The target was a viral glutaredoxin, a member of a family of small proteins that carry out thiol–disulfide exchange.

Target sequence: MIKLFKTENCPACKALLQELTKRNIPYEVVSDLTFAAEHGIRSAPAILTKEGTVLRTSQEIMKFLKAA

Starting nanobody sequence: QVQLVESGGGLVQAGGSLRLSCAVSGRTSSIEYMGWFRQAPGKEREFVAGIDWRGGSTYVADSAKGRFTISRDNAKNSVYLQMDSLKPEDTALYYCAASDFHPFEPLDDEDEYDYWGQGTQVTVSS

Co-folded model of the target and the binder:
């Protein structure tokens, strides 16, 4: 299951959550800043794939959504 | 969509000052972070300064610290770069950029920005 890093009051996070739900992609939400630091995540949203790849940019996330 | 238009570039003598402006239009409510980048001839584009749109926290690259100041005017949807004590090595094409992502560290990688202006030329003569 992929992990979605999100923060509160994050319109881009809300939009990504809605897109994942619409596409029936199962996900786990993570909001812990220690988790973010461990994975080099400096902003929200970000995706950690099942393979352990971190998707941190709009371009990477869009590519993932199209392939899913 | 968001549109960014830079202005205020020009020719200035070393030691002088310039103020760059970036006018933001379109769906500006989605913007979370704004940055200034620059690209000198023959070099990679580099981060200069950034501002957190919500809290107004700023970050300035080491090469410009103490000389450049980034600020914003919420009423005008504008971001500014005040450049003082200019040096010839500050000569570059300066770009304004914006990101929708919510930052908790400065966004100093150009790949983290979704919207870019056309750039404004700054030339500092010796």
């Amino acid at each position: 299951m992929i992990k979605l890093f999100k923060t509160e009051n994050c319109p881009a996070c809300k939009a990504l959550l809605q897109e994942l739900t619409k596409r029936n992609i199962p996900y786990e939400v993570v909001s812990d800043l220690t988790f973010a630091a461990e994975h080099g995540i400096r902003s929200a949203p970000a995706i950690l794939t099942k393979e352990g790849t971190v998707l941190r940019t709009s371009q990477e996330i869009m590519k993932f959504l199209k392939a899913a | 969509q968001v549109q960014l238009v830079e202005s205020g570039g020009g020719l200035v003598q070393a030691g002088g000052s310039l103020r760059l402006s970036c006018a933001v239009s379109g769906r500006t409510s989605s913007i979370e972070y704004m940055g200034w980048f620059r690209q000198a001839p023959g070099k990679e584009r580099e981060f200069v300064a950034g501002i957190d749109w919500r809290g107004g926290s700023t970050y300035v690259a080491d090469s410009a610290k103490g000389r450049f100041t980034i600020s914003r005017d919420n009423a005008k949807n504008s971001v500014y770069l005040q450049m003082d004590s200019l040096k010839p090595e500050d000569t570059a094409l300066y770009y304004c950029a914006a990101s929708d992502f919510h930052p908790f560290e400065p966004l100093d990688d150009e790949d983290e920005y979704d919207y870019w202006g056309q750039g404004t030329q700054v030339t500092v003569s010796s």

The site on the target comprised strand residue Phe5, helical residues including Ala12, Leu33, Ser58 and Ile61, and loops bearing Thr7, Cys10, Ile41 to Pro45, and Arg56. The nanobody engaged it mainly through CDR3, to which every residue numbered 100 or above here belongs; numbering is sequential along each chain, not by an antibody scheme. All structures and binding changes came from computation, not experiment. Each step was compared with the baseline, the best design up to that point.

In the first step, the F101A/P103Y variant was predicted to perform far worse than the baseline. The binder's Phe101 had rested against target Ala44, Pro45, Thr57, Ser58 and Ile61, whereas Pro103 only grazed Arg42 and Ser43. No reliable complex emerged. Alanine lacks the ring's nonpolar surface, but losing proline may also have loosened the loop.

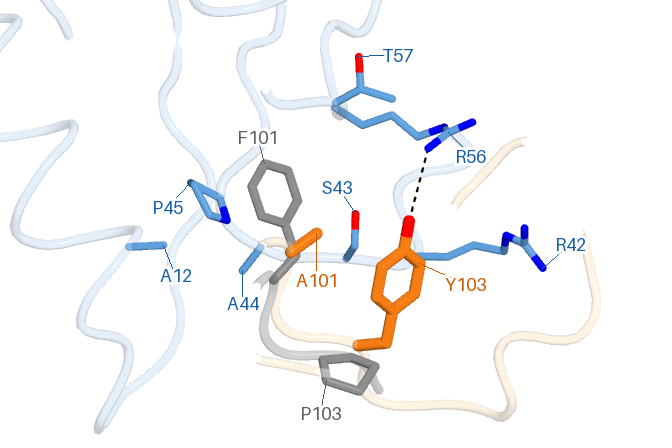
F101A and P103Y near Arg42, Ala44 and Pro45, with old side chains gray, new ones orange and target residues blue. Each close-up shows one of several predicted models, with close polar atoms joined by dashes; a bond that most other predictions lack is treated as absent in the text.

Carrying R54K and F101S, the binder was greatly impaired in predicted binding. Its Arg54, in CDR2, had hydrogen-bonded to the backbone of target Asn9. The variant's placement was uncertain, and although lysine kept the charge while serine gave up the ring, neither substitution could be blamed alone.

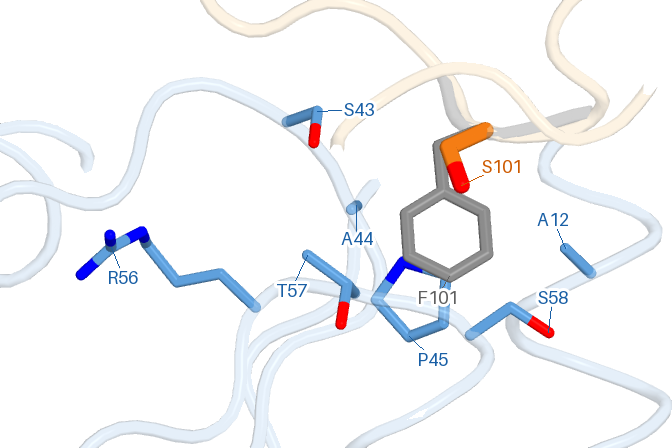
F101S near target Ala44, Pro45 and Thr57, laid onto the earlier design's pose.

Applied together, H102Y and D108N were predicted to strongly disfavor binding. His102 had hydrogen-bonded to target Thr7 and paired backbone to backbone with Ala44, while Asp108 formed a salt bridge with Arg42. The model again gave no dependable arrangement. Tyrosine may have been too large, and neutral asparagine could not sustain the ion pair.

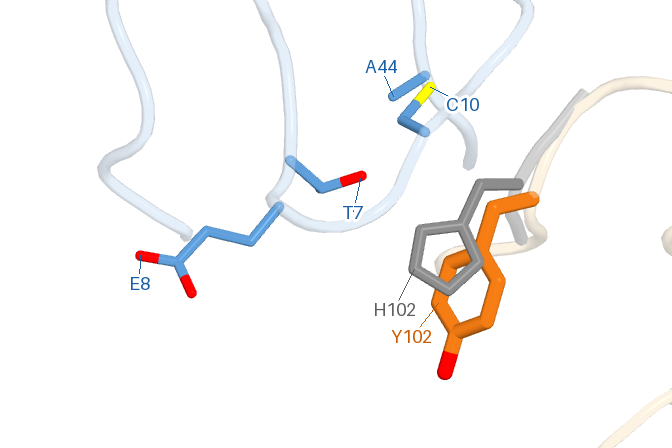
H102Y near target Thr7, Cys10 and Ala44, laid onto the earlier design's pose.

Against the target, the F104M variant performed far better than the baseline in the prediction and replaced it. Phe104 had occupied a largely nonpolar pocket lined by target Phe5, Thr7, Leu33, Ala36 and Ile41 to Ser43. Methionine no longer reached Leu33 or Ala36 but kept the backbone hydrogen bond to Arg42. Elsewhere, Glu105 gained a salt bridge with Arg42, and the binder's Arg54 drew back from Asn9. A slimmer side chain may have let the loop seat more comfortably.

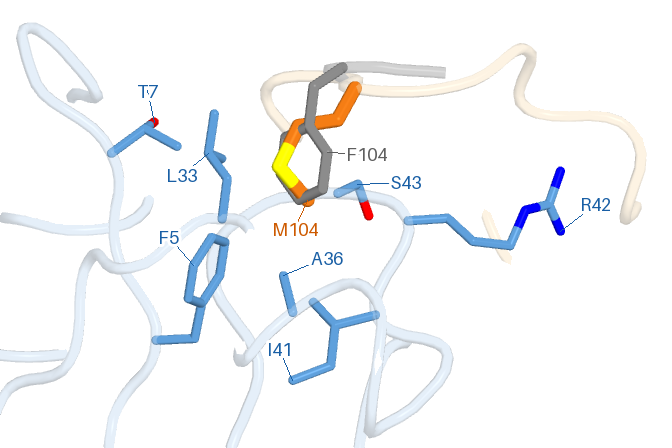
F104M among target Phe5, Thr7, Leu33 and Ile41.

With M104I, D109Y and D114T, the binder was improved in predicted binding, and all three substitutions were carried forward. Ile104 touched target Phe5, Leu33 and Arg42, giving up Thr7, Ile41 and Ser43. Position 109 traded a salt bridge with Arg56 for packing against Arg42, and Asp111 took over the bridge. Position 114 stayed peripheral, while Phe101 reached Ala12 and Leu107 met Arg42. The gain could not be assigned to any one substitution.

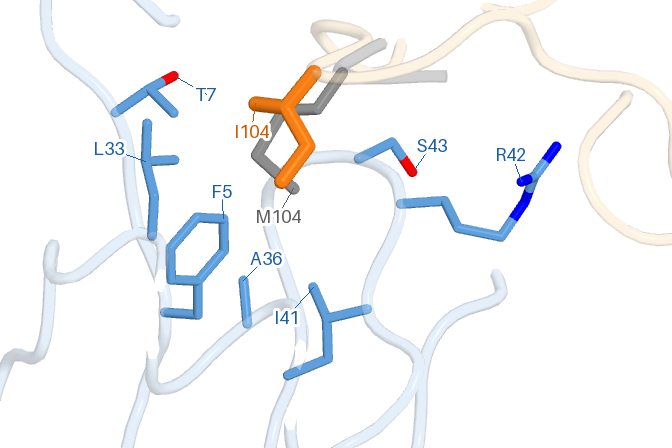
M104I among target Phe5, Leu33 and Arg42.

The pair I104M and P106Y strongly disfavored binding in the model, which found no trustworthy placement. Both original residues had made backbone hydrogen bonds to target Arg42. Methionine had served at 104 before, so suspicion fell on replacing Pro106, whose rigid ring may have held the backbone in position.

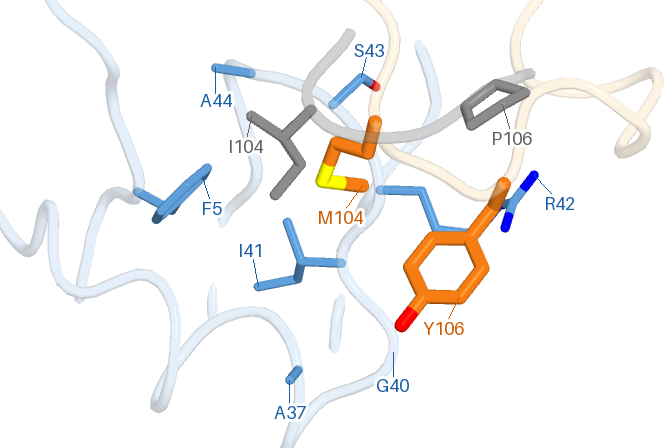
I104M and P106Y near target Phe5, Ile41 and Arg42, laid onto the earlier design's pose.

The T114H variant was expected to perform worse than the baseline. Threonine and histidine alike only brushed target Ser58, so the contacts did not explain the decline.

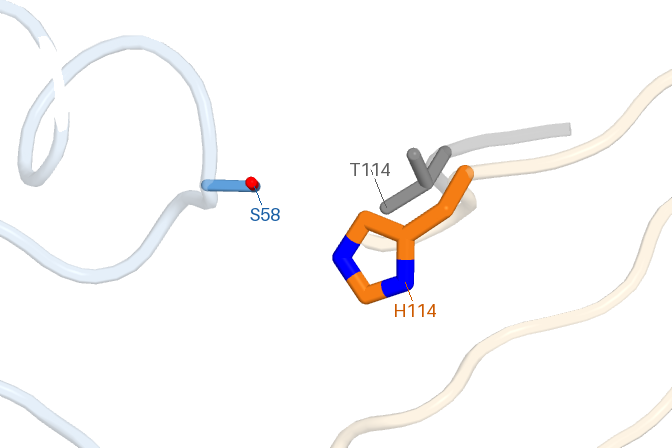
T114H beside target Ser58.

Carrying F101L, the binder was impaired in computed binding. Phenylalanine had spanned target Ala12, Ala44, Pro45, Thr57, Ser58 and Ile61, but leucine met only Ser43. Leu107 also left Arg42, and a new hydrogen bond from Asp100 to Ser58 did not compensate. Hydrophobicity alone was apparently insufficient on a patch that suited a broad, flat ring.

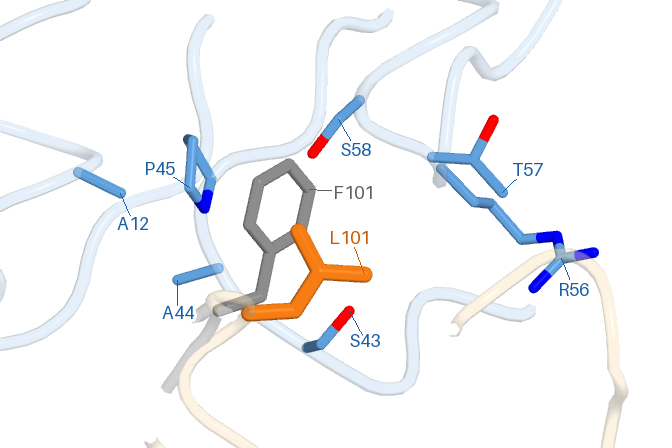
F101L near target Ser43, Ala44, Pro45 and Thr57.

Introduced together, F101Y and D108Q were predicted to weigh heavily against binding. Tyrosine preserved the ring's contacts and added a hydrogen bond to the backbone of target Ser58. Gln108, however, lost the salt bridge to Arg42, and Leu107 slipped from the same residue. The missing charge was a plausible cause, though a penalty for burying the hydroxyl could not be excluded.

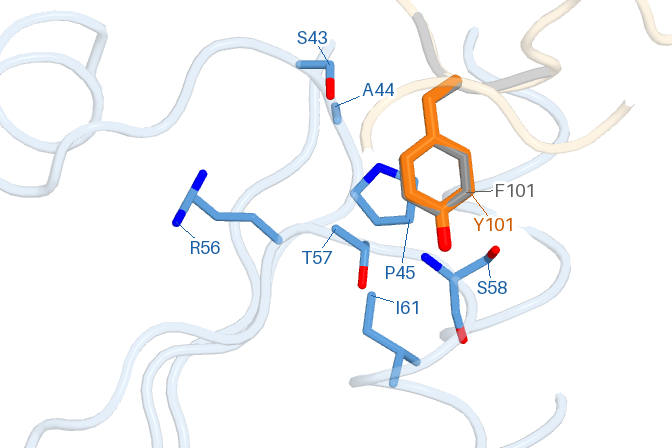
F101Y near target Pro45, Ser58 and Ile61.

The I104F/Y109D variant, which restored two starting residues, fared far worse than the baseline in the prediction. Phe104 regained its extensive pocket contacts, but Asp109 lay only loosely near target Arg42 and Arg56. Leu107 lost its contact, and the salt bridges from Glu105 to Arg42 and Asp111 to Arg56 disappeared. As the earlier F104M result suggested, a fuller pocket could come at the expense of neighboring interactions.

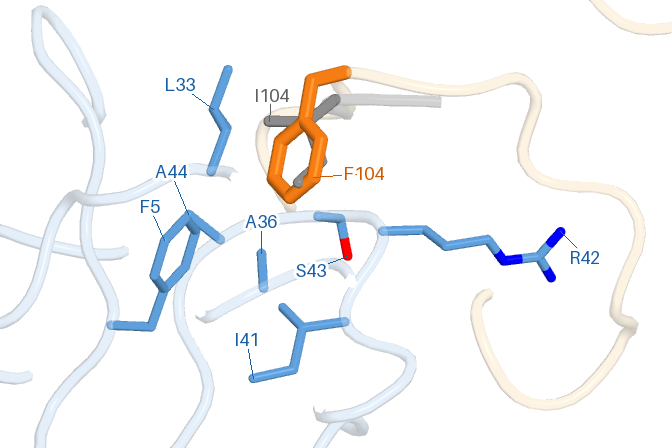
I104F among target Phe5, Leu33, Ala36 and Ile41.

Bearing H102I and I104L, the binder was improved in predicted binding and became the baseline. Ile102 gave up the hydrogen bond to target Thr7 but kept histidine's contact with Cys10 and its backbone pairing with Ala44. Leu104 added Ile41 and Ser43 to isoleucine's contacts, and Phe101 reached Ser43. Better nonpolar fit at either position may have outweighed the losses, which included Leu107's packing and Glu105's backbone bond with Arg42.

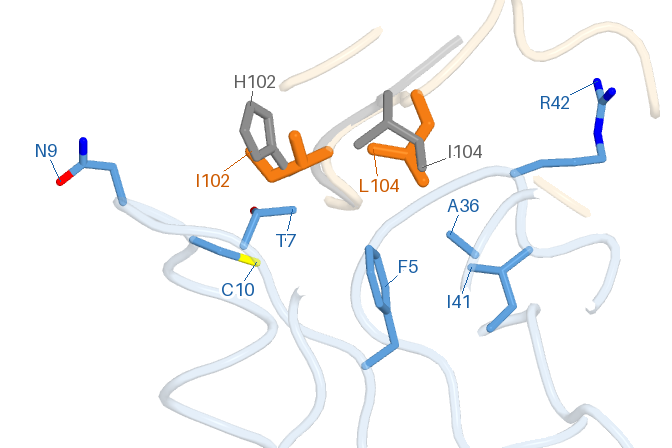
H102I and I104L near target Phe5, Thr7, Cys10 and Ile41.

Applied to this baseline, I102F and T114Q disfavored binding in the model. Phe102 kept the backbone pairing but leaned on target Thr7 instead of Cys10, and Leu104 lost Leu33. Gln114 stayed marginal to Ser58. The ring may have displaced the loop, although position 114 had mattered before without any visible change in contacts.

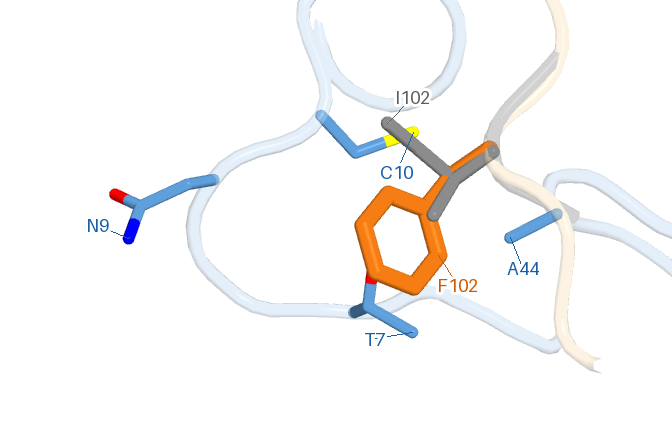
I102F near target Thr7, Cys10 and Ala44.

The E105V/L107Q/T114H variant was predicted to perform far worse than the baseline and could not be placed with confidence. Glu105 had lain against target Arg42 and formed a salt bridge with it, while Leu107 and Thr114 were peripheral. Removing the acid was the most evident chemical loss, but T114H had already been unfavorable alone.

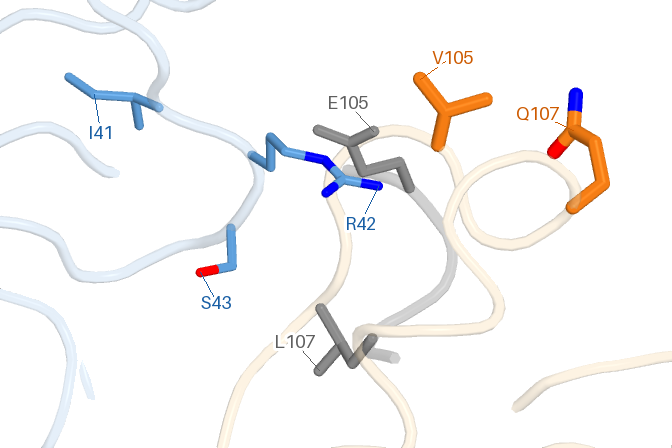
E105V and L107Q near target Ile41, Arg42 and Ser43.

Carrying D100W, the binder was severely impaired in modelled binding. Aspartate had scarcely reached target Ala12, whereas tryptophan covered Ala12 and Pro45 and hydrogen-bonded to Ser58. Glu105 recovered its backbone bond to Arg42, but Phe101 lost Ala12 and Ala44. The indole seemed to compete for the surface that its neighbor already used.

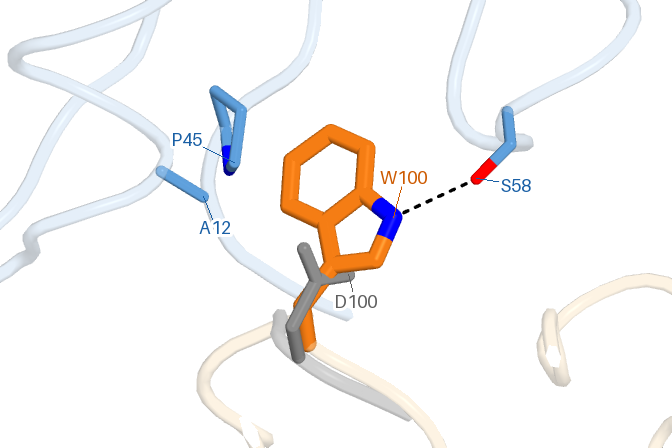
D100W near target Ala12, Pro45 and Ser58.

Together, G55D, I102H and P103N were predicted to strongly disfavor binding. His102 exchanged contact with target Cys10 for packing and a hydrogen bond at Thr7. The binder's position 55, in CDR2, made no lasting contact either way, and position 103 still skimmed Arg42 and Ser43. These modest shifts hardly explained so large a decline; replacing glycine or proline may have altered loop conformation.

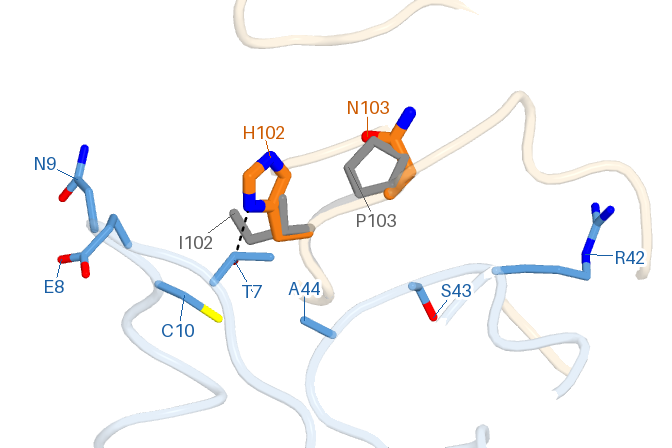
I102H and P103N near target Thr7, Cys10 and Arg42.

The E105F/E112Y variant performed far worse than the baseline in the computation, with no credible complex. Glu105 had been salt-bridged to target Arg42, and Glu112 to both Arg42 and Arg56. Aromatic rings can stack against arginine, but here they presumably could not replace the charges.

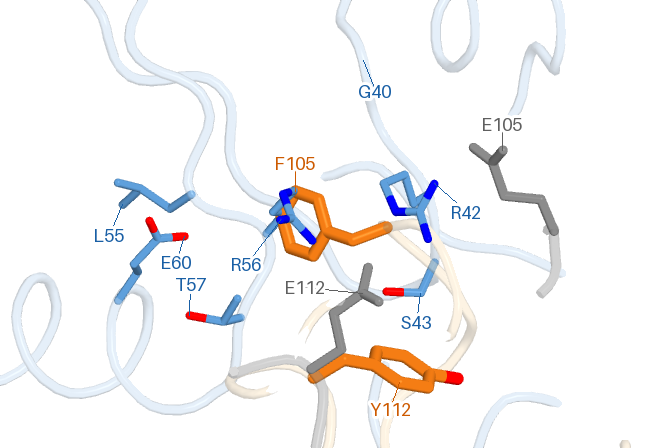
E105F and E112Y near target Arg42 and Arg56, laid onto the earlier design's pose.

With F101S, E105W and E112D, the binder was greatly impaired in predicted binding. Ser101 hydrogen-bonded to the backbone of target Arg56 but abandoned the ring's patch. Trp105 met Ala36, Ala37 and Arg42 without a salt bridge, and the shorter Asp112 held Arg42 but lost Arg56. New contacts from Asp100, Leu107 and Thr114 evidently did not offset these losses.

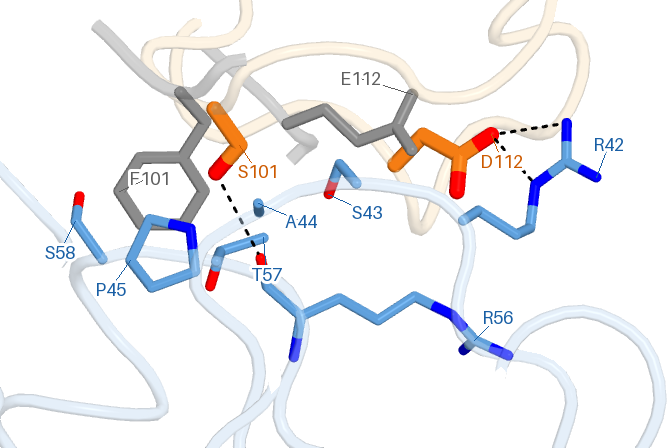
F101S and E112D near target Arg42, Pro45 and Arg56.

The combination of I102E and D108E was predicted to disfavor binding. Glu102 moved from target Cys10 to hydrogen-bond with Thr7, keeping the backbone pairing. Glu108 retained its charge yet lost the salt bridge to Arg42, suggesting that side-chain length mattered there too.

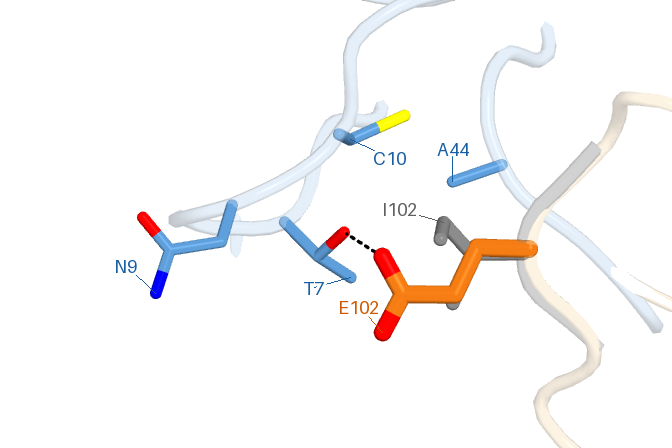
I102E near target Thr7, Cys10 and Ala44.

The best design overall was the baseline established by H102I and I104L, which differed from the start by H102I, F104L, D109Y and D114T. It was predicted to bind far better than the starting nanobody, through a confidently modelled interface.

Final sequence: QVQLVESGGGLVQAGGSLRLSCAVSGRTSSIEYMGWFRQAPGKEREFVAGIDWRGGSTYVADSAKGRFTISRDNAKNSVYLQMDSLKPEDTALYYCAASDFIPLEPLDYEDEYTYWGQGTQVTVSS

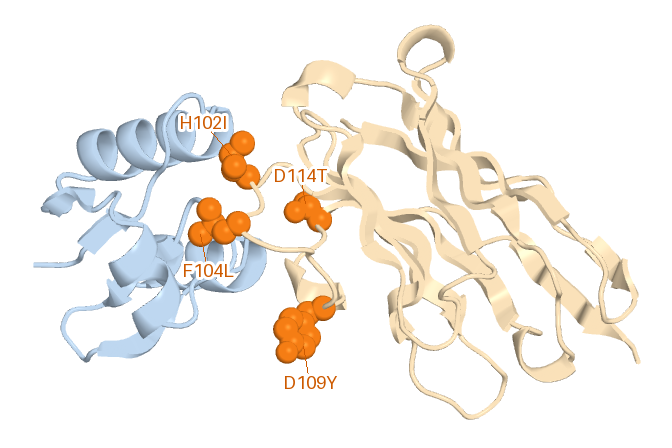
The final complex, with the target pale blue, the binder pale orange and side chains that differ from the start as orange spheres.

The predictions favored a CDR3 that joined well-fitted nonpolar side chains to an acidic rim. Phenylalanine at 101 covered the target patch around Pro45 and Ile61, and a flexible or branched nonpolar residue at 104, leucine in the best design, suited the Phe5 pocket. Isoleucine at 102 sat against Cys10, while backbone bonds from 102, 104 and 106 secured the target's Arg42 to Ala44 segment. Glu105, Asp108, Asp111 and Glu112 complemented target Arg42 and Arg56, with Tyr109 resting against Arg42.

The changes to avoid, by the same predictions, were a smaller residue at 101, tryptophan at 100, phenylalanine at 104 and histidine at 114. Variants that put phenylalanine or tyrosine at 102, replaced Pro103 or Pro106, or altered the acids at 105, 108 or 112 also declined, though always alongside other substitutions. Added contacts at one position were a poor guide when they cost the rest of the loop its own.